The starting design is a three-helix minibinder of 80 residues, modelled against a HigA-family addiction module antidote protein from Gammaproteobacteria, possibly just one domain of it.

Target sequence: MDILPEPGISVTELARHLDFARPHLSRVLHGHAPISPDLAVRLVRAGIGKARVWPGVQTDYDLWQAEHREQPVIEPIAAHA

Starting design: MSKKEQERMSEERLDELLAELEFSKLSLIRKQATILILQGAYKRRKKAGDDSAITRAILRTVKAFIEEYKADVKEVEARQ

Structure prediction before any mutation:
């Protein structure tokens, strides 16, 4: 659920400020697209978050996705010389 | 196998990371935008079936941010 008190910023205005396609930003806000590195940089430049926050959140999810995809059996590399 | 899953972010690490947002110091517009972005990240995880402690922590943070944002709006309105 979005929080929109009267003086809020619209998705259209946010997209324009970020120089980001509005349909793509809308997909991010509705959970249909990831936070790309480009978007993360633009958000930080706009004063929304810090350099490590958005990439950190997104990287954690990307790892979860990879763990839940089909992966080959990989044997550990020998740990001792 | 369990050792690799521990390399995912813990709830404590997430809290530290999100604390870097310094949410309480943000303008109302920046607070709103922050909530929208973080809420989208939560929705994406929820839809994909990521029911981990991290997803629950993200939701908890979104809820706390929304409550603070609402209180700030009410305070601004009361100053008129």
């Amino acid at each position: 659920m979005d929080i929109l008190p009267e003086p809020g910023i619209s998705v259209t205005e946010l997209a324009r400020h970020l120089d980001f396609a509005r349909p793509h930003l809308s997909r991010v806000l509705h959970g249909h697209a990831p936070i790309s590195p480009d978007l993360a940089v633009r958000l930080v430049r706009a004063g929304i978050g810090k350099a490590r926050v958005w990439p950190g959140v997104q990287t954690d999810y990307d790892l979860w996705q990879a763990e839940h995809r089909e992966q080959p059996v990989i044997e550990p590399i020998a740990a001792h010389a | 196998m369990s050792k690799k899953e521990q390399e995912r972010m813990s709830e404590e690490r997430l809290d530290e990371l999100l604390a870097e947002l310094e949410f309480s110091k943000l303008s109302l517009i920046r607070k709103q935008a922050t909530i929208l972005i973080l809420q989208g990240a939560y929705k994406r995880r929820k839809k994909a079936g990521d029911d981990s402690a991290i997803t629950r922590a993200i939701l908890r943070t979104v809820k706390a941010f929304i409550e603070e944002y609402k209180a700030d709006v009410k305070e601004v309105e009361a100053r008129q």

The binder's second helix makes most of the contacts, running from the target's N-terminal loop past its Leu29 and Trp54 to its Tyr61 and Trp64. The first helix lies along the target's Arg52 to Asp60 stretch, and the third reaches the N-terminal loop. Every structure and binding outcome here is a computed prediction, and none comes from an experiment.

Each variant is compared with the template, the best design so far. Mutations are always in the binder.

## Positions 5, 36 and 45

Q: What happens with Glu5 to Arg, Leu36 to Val and Arg45 to Asn?

A: The variant is predicted to bind worse. Position 5 has no lasting target contact either way, and Val36 still meets the target's Leu29. Asn45 stays against the target's Tyr61 but loses arginine's salt bridge to Asp60 and hydrogen bond to the Val57 backbone. That loss is a plausible cause, though not an isolated one.

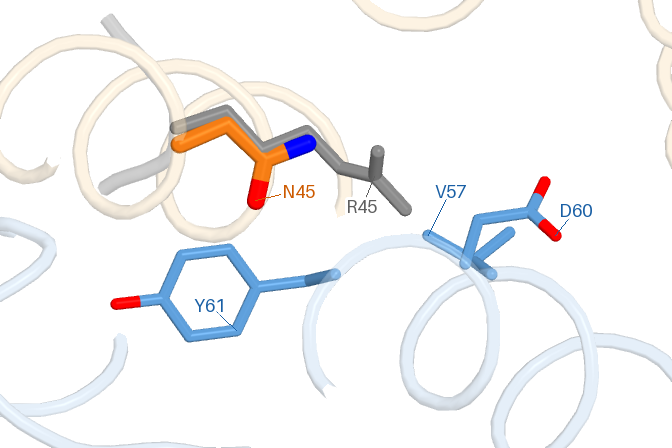
Arg45 to Asn beside the target's Val57, Asp60 and Tyr61, with the old side chain gray, the new one orange and target residues blue. Each close-up shows one of several predicted models, with close polar atoms joined by dashes; the discussion ignores those that don't recur across predictions.

## Position 73

Q: Does Val73 to Thr, in the third helix, matter?

A: Predicted binding is about the same. Valine has no steady partner, and the similarly sized threonine only grazes the target's Glu6, so little is at stake.

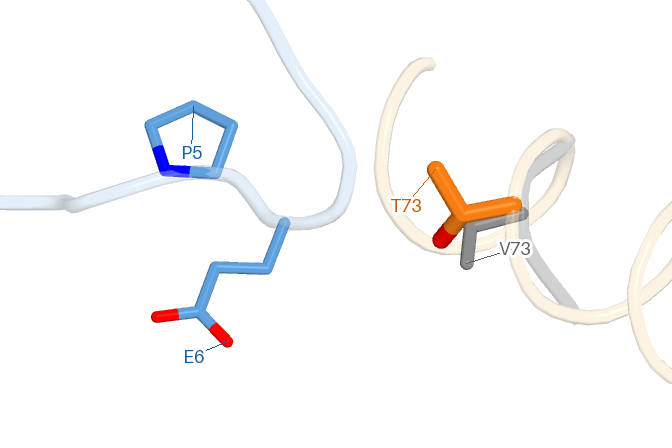
Val73 to Thr near the target's Pro5 and Glu6.

## Positions 21, 41 and 44

Q: How do Leu21 to Phe, Ala41 to Ile and Arg44 to Tyr fare together?

A: By the model, this variant is far less likely to bind. Phe21 adds the target's Trp54 to its neighbours, and Ile41 presses on the target's Ile35, Trp54 and Val57. Tyr44 gains the target's His32 but leaves Tyr61. The added bulk may crowd the interface, though no single mutation can be blamed.

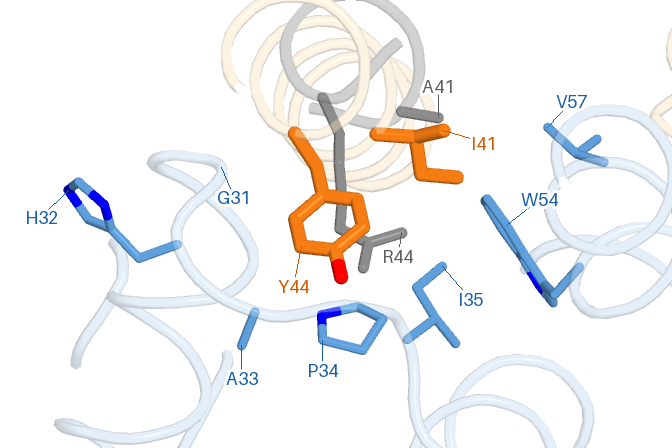
Arg44 to Tyr and Ala41 to Ile with the target's Gly31 to Ile35, Trp54 and Val57.

## Position 30

Q: What does Arg30 to Tyr do in the second helix?

A: The model expects weaker binding. Arginine rests against the target's Gly47, whereas tyrosine contacts Ala46 and Ile48 and hydrogen-bonds to the Ala46 backbone. The binder's Leu21 meanwhile loses the target's Gly49. A rigid ring may suit this turn less than a flexible chain, but the contacts give no clear explanation.

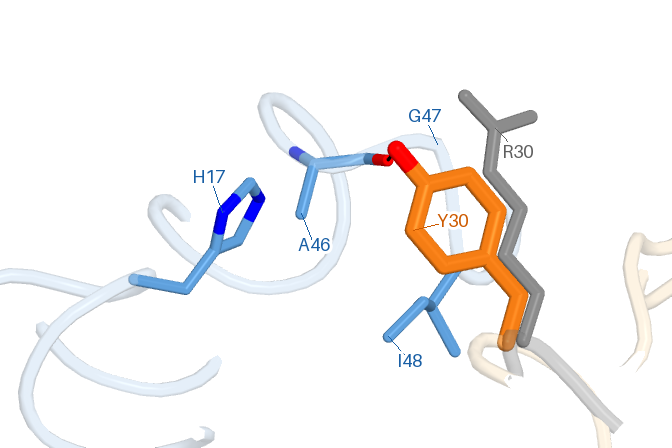
Arg30 to Tyr near the target's Ala46, Gly47 and Ile48.

## Positions 20, 21 and 36

Q: What about Glu20 to Leu, Leu21 to Phe and Leu36 to Val?

A: Binding is predicted to be far worse. Leu20 trades a salt bridge with the target's Arg52 for nonpolar contact with Val53. Phe21 again reaches the target's Trp54, and Val36 keeps Leu29. Both variants carrying Phe21 fall sharply, which casts suspicion on the ring without proving it responsible.

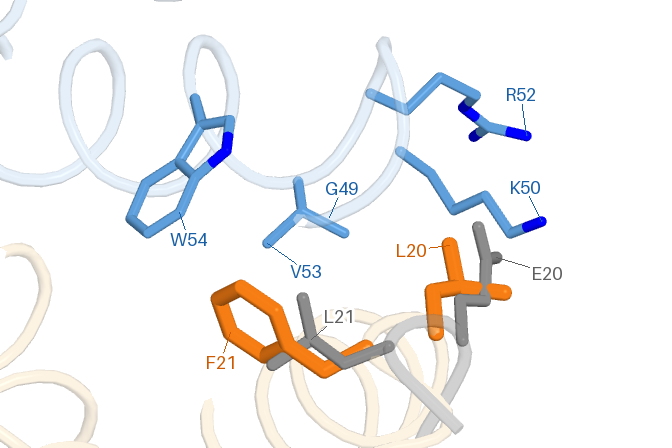
Leu21 to Phe and Glu20 to Leu with the target's Gly49, Lys50, Arg52, Val53 and Trp54.

## Position 44

Q: What follows from Arg44 to Met alone?

A: The variant is more likely to bind, by the model, and becomes the template. Methionine touches the same target residues as arginine: Gly31, Ala33, Pro34 and Tyr61. The gain therefore cannot be read from the contacts. Arginine has no salt bridge here, so a slim, uncharged chain may cover this largely nonpolar patch without the cost of partly burying a charge.

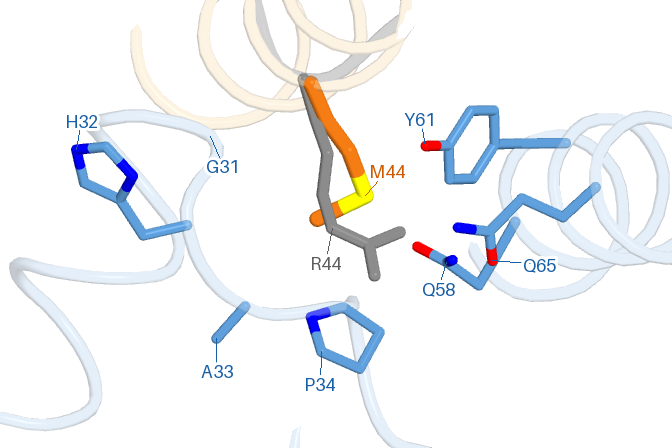
Arg44 to Met with the target's Gly31 to Pro34 and Tyr61.

## Positions 41, 45 and 69

Q: How does the new template take Ala41 to Ser, Arg45 to Ala and Tyr69 to Trp?

A: Predicted binding drops. Ser41, like alanine, barely reaches the target. Ala45 keeps the target's Tyr61 but cannot bond to Asp60 or Val57. Trp69 loses tyrosine's contact with the target's Leu4 and its hydrogen bond to the Pro7 backbone. The binder also shifts position, perhaps because separate attachment points loosen together.

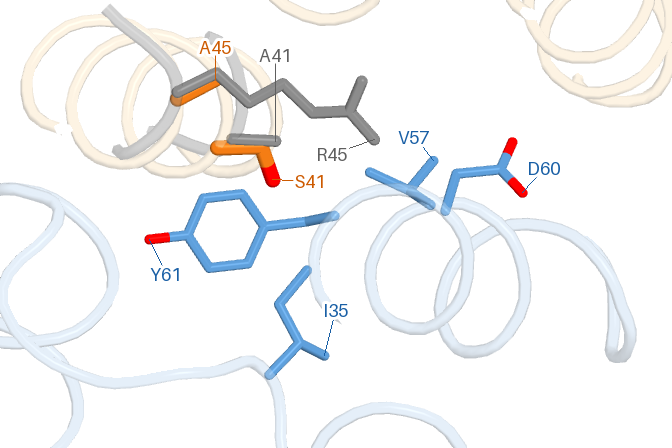
Arg45 to Ala and Ala41 to Ser with the target's Ile35, Val57, Asp60 and Tyr61.

## Position 20

Q: Does shortening Glu20 to Asp change anything?

A: The model sees little difference, so the template stays. Aspartate gives up the salt bridge to the target's Arg52 and lies against Lys50 instead. That particular bridge appears dispensable, at least while the negative charge remains near a basic residue.

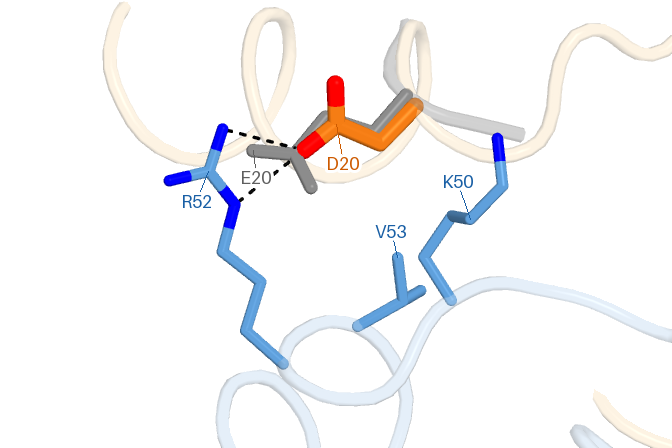
Glu20 to Asp near the target's Lys50, Arg52 and Val53.

## Position 38

Q: What comes of Leu38 to Phe, midway along the second helix?

A: This variant is predicted to bind worse. Phenylalanine keeps leucine's contact with the target's Trp54 and adds Val57. Elsewhere, the binder's Arg8 and Met9 lose their bonds to the target's Asp60. The larger ring may be nudging the first helix out of place.

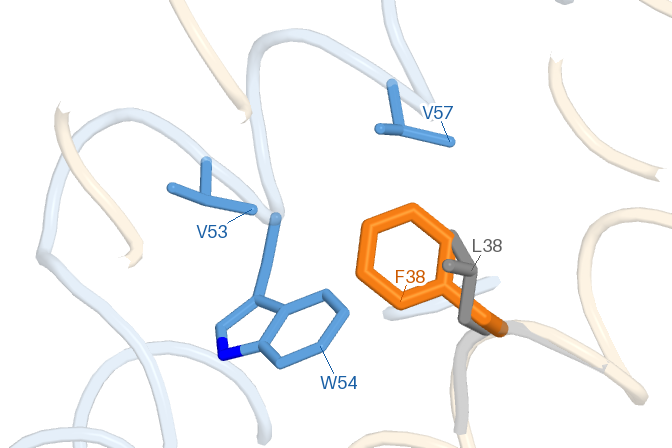
Leu38 to Phe with the target's Val53, Trp54 and Val57.

## Position 8

Q: And Arg8 to Thr, early in the first helix?

A: The chance of binding is essentially unchanged in the model. Arginine forms a salt bridge with the target's Asp60 and leans on Trp64, while threonine only skims both. This bridge seems optional, so its loss in other variants is a weak explanation for their decline.

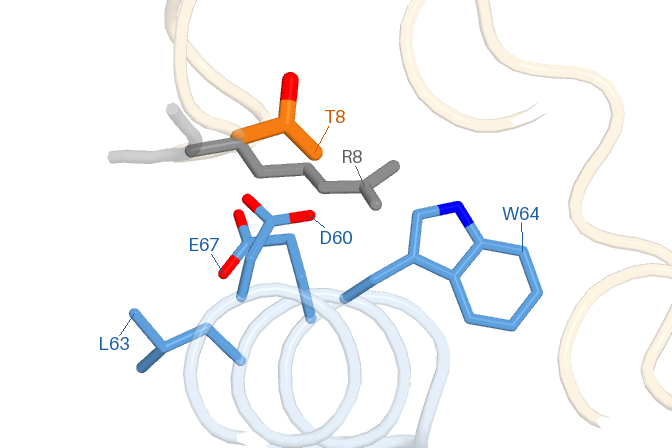
Arg8 to Thr near the target's Asp60, Leu63, Trp64 and Glu67.

## Positions 17, 20 and 38

Q: What is the effect of Leu17 to Ile, Glu20 to Asn and Leu38 to Met?

A: The model rates the variant less likely to bind. Leu17 lies against the target's Arg52, Val53 and Gly56, but isoleucine, branched nearer the backbone, only brushes Val53. Asn20 loses both the charge and the bridge to the target's Arg52, while Met38 keeps Trp54. A looser first helix is one possible reason.

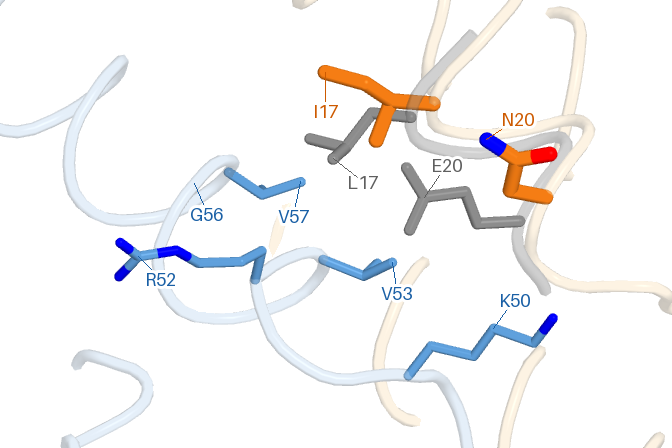
Leu17 to Ile and Glu20 to Asn with the target's Lys50, Arg52, Val53, Gly56 and Val57.

## Position 58

Q: Does Ile58 to Val, in the third helix, make a difference?

A: Binding is expected to stay about level. Isoleucine makes only glancing contact with the target's Val57, and the shorter valine makes nothing lasting. The missing methyl group seems to contribute little.

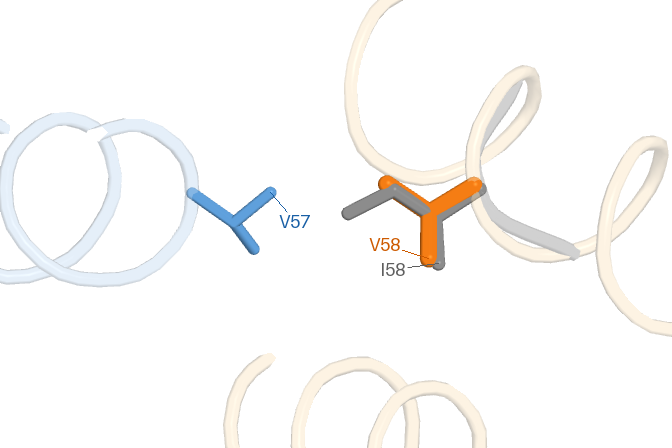
Ile58 to Val near the target's Val57.

## Positions 32, 41 and 54

Q: Where do Gln32 to His, Ala41 to Asn and Ile54 to Ala lead?

A: The variant is predicted to bind better, and all three mutations join Met44 in the template. His32 keeps glutamine's hydrogen bond to the target's Ile9 backbone and its contact with Gly8, and now also nestles against Leu4 and Ile9. Asn41 settles onto the target's Val57, while position 54 remains marginal to Asp60.

The first helix changes its contacts too: the binder's Arg8 and Met9 release the target's Asp60, its Ser10 hydrogen-bonds there, and its Leu14 meets the target's Val57 and Asp60. A closer fit may explain the gain, but the credit cannot be divided.

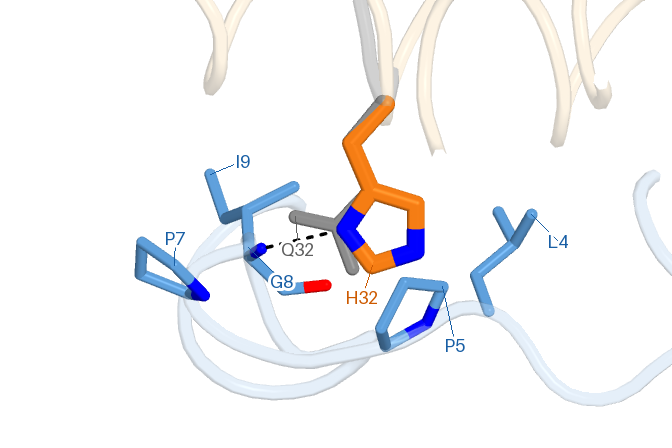
Gln32 to His with the target's Leu4, Pro5, Pro7, Gly8 and Ile9.

## Position 47

Q: What does Lys47 to His do, late in the second helix?

A: Predicted binding holds about steady, and lysine stays. Histidine keeps the hydrogen bond to the target's His30 backbone, loses the one to its His32, and lies against its Gly31 and His32. Either polar side chain seems able to serve this loop.

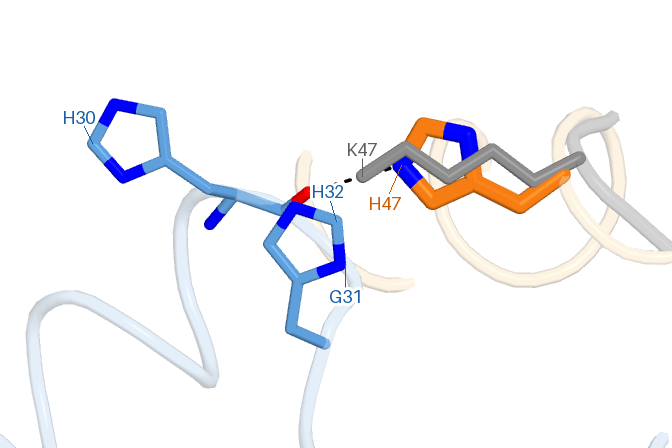
Lys47 to His with the target's His30, Gly31 and His32.

## Position 21

Q: How does Leu21 to Tyr fare by itself?

A: By the model, it is less likely to bind. Tyrosine retains leucine's contacts with the target's Gly49, Val53 and Trp54, adding Ile48 and a hydrogen bond to the Gly49 backbone. These gains do not explain a decline. Together with the Phe21 variants, the result suggests that a ring fits this site less comfortably than leucine.

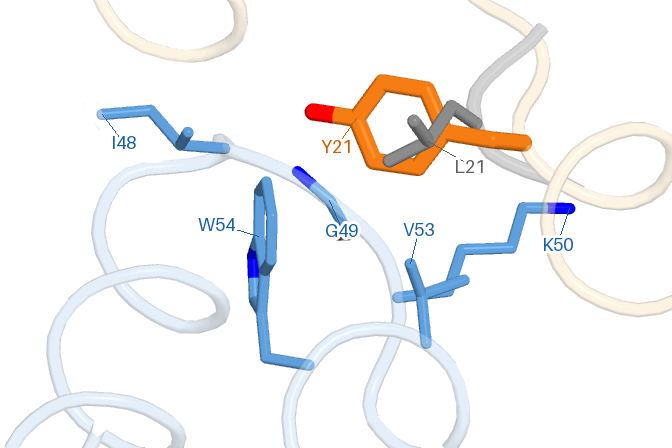
Leu21 to Tyr with the target's Ile48, Gly49, Lys50, Val53 and Trp54.

## Positions 30, 45 and 66

Q: What happens with Arg30 to Gln, Arg45 to Pro and Ile66 to Met?

A: Much weaker binding is predicted. Gln30 moves from the target's Gly47 to Ala46 and Ile48, and Met66 adds the target's Asp2 alongside Leu4. Pro45 retains none of arginine's contacts. Proline also lacks the backbone NH that a helix needs, making it the likeliest cause among the three.

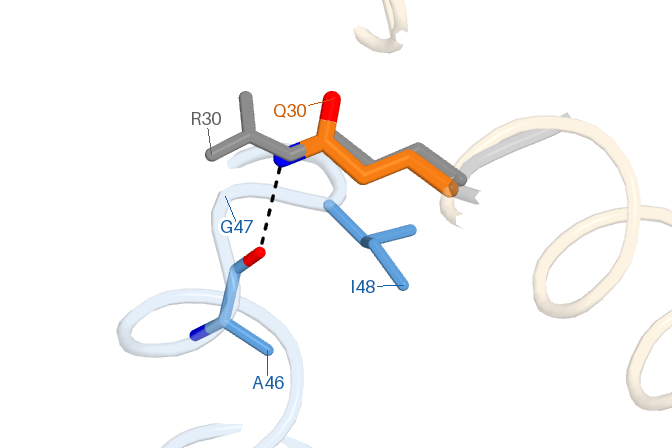
Arg30 to Gln near the target's Ala46, Gly47 and Ile48.

## Positions 17, 45 and 73

Q: What about Leu17 to Phe, Arg45 to Phe and Val73 to Ile?

A: The model makes this variant far less likely to bind. Phe17 keeps the target's Arg52 and Gly56, while Ile73 keeps Pro7 but loses Pro5. Phe45 rests on the target's Val57 and Tyr61, yet can form neither the salt bridge nor the hydrogen bond. Nonpolar bulk apparently cannot replace arginine, although the other mutations may contribute.

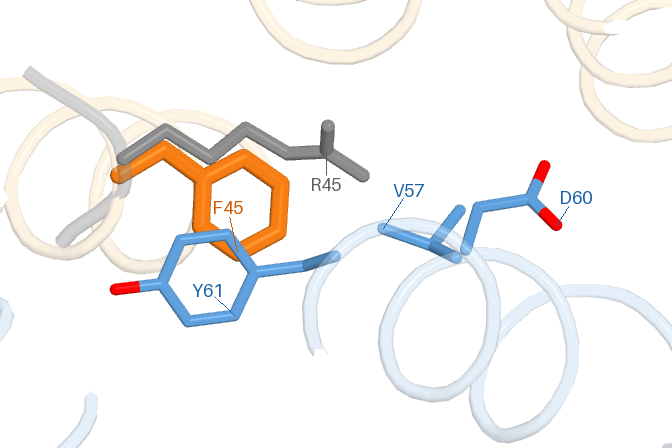
Arg45 to Phe with the target's Val57, Asp60 and Tyr61.

## Position 40

Q: What results from Gly40 to Arg, in the second helix?

A: The variant is predicted to bind far worse. Glycine sits lightly against the target's Val28, Leu29 and Gly31. Arginine presses on that Leu29, while the binder's Leu14 and Asn41 lose the target's Val57 and its Ile37 loses the target's Ile35. The long, charged chain probably wedges the surfaces apart.

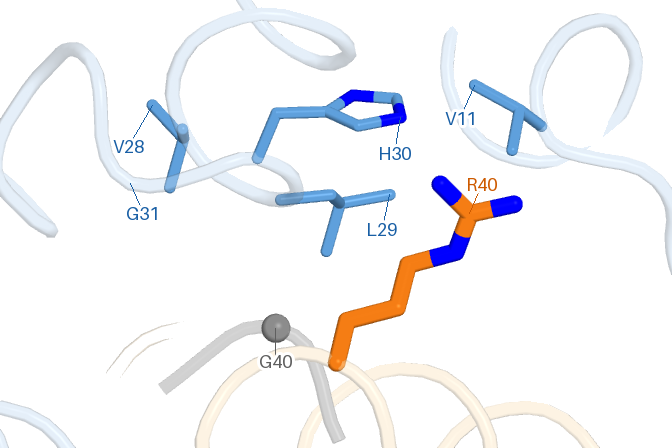
Gly40 to Arg with the target's Val28, Leu29, His30 and Gly31.

## The resulting design

The best design carries Gln32 to His, Ala41 to Asn, Arg44 to Met and Ile54 to Ala. It is predicted to bind better than the start, and its interface is modelled with confidence.

Final design: MSKKEQERMSEERLDELLAELEFSKLSLIRKHATILILQGNYKMRKKAGDDSAATRAILRTVKAFIEEYKADVKEVEARQ

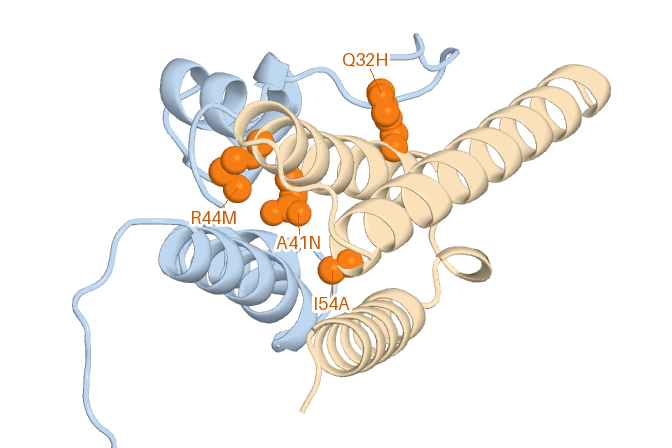
The whole final complex, with the target pale blue, the binder pale orange and side chains that differ from the start as orange spheres.

## What this target wants

The predictions favor a close-fitting second helix, with the binder's Leu36, Ile37 and Leu38 covering the nonpolar surface around the target's Leu29, Leu43 and Trp54. They favor glycine over arginine at binder position 40, and flexible, uncharged methionine at 44. Arg45 looks worth keeping for its bonds to the target's Asp60 and Val57: every variant replacing it is predicted to bind worse, though each carries other mutations too.

On the first helix, the model prefers leucine at 21 and, less certainly, at 17, with either acidic residue at 20. The binder's His32 and Tyr69 hold the target's N-terminal loop through packing and backbone hydrogen bonds, although neither is tested alone, and His32 is favored only in company with Asn41 and Ala54. Binder positions 8, 47, 58 and 73 tolerate the single mutations tried.

The predictions argue against aromatic rings at binder positions 21, 30 and 38, a bulky chain at 40, and probably proline within the second helix. On this modelled surface, a side chain that fits tends to do better than one that simply touches more.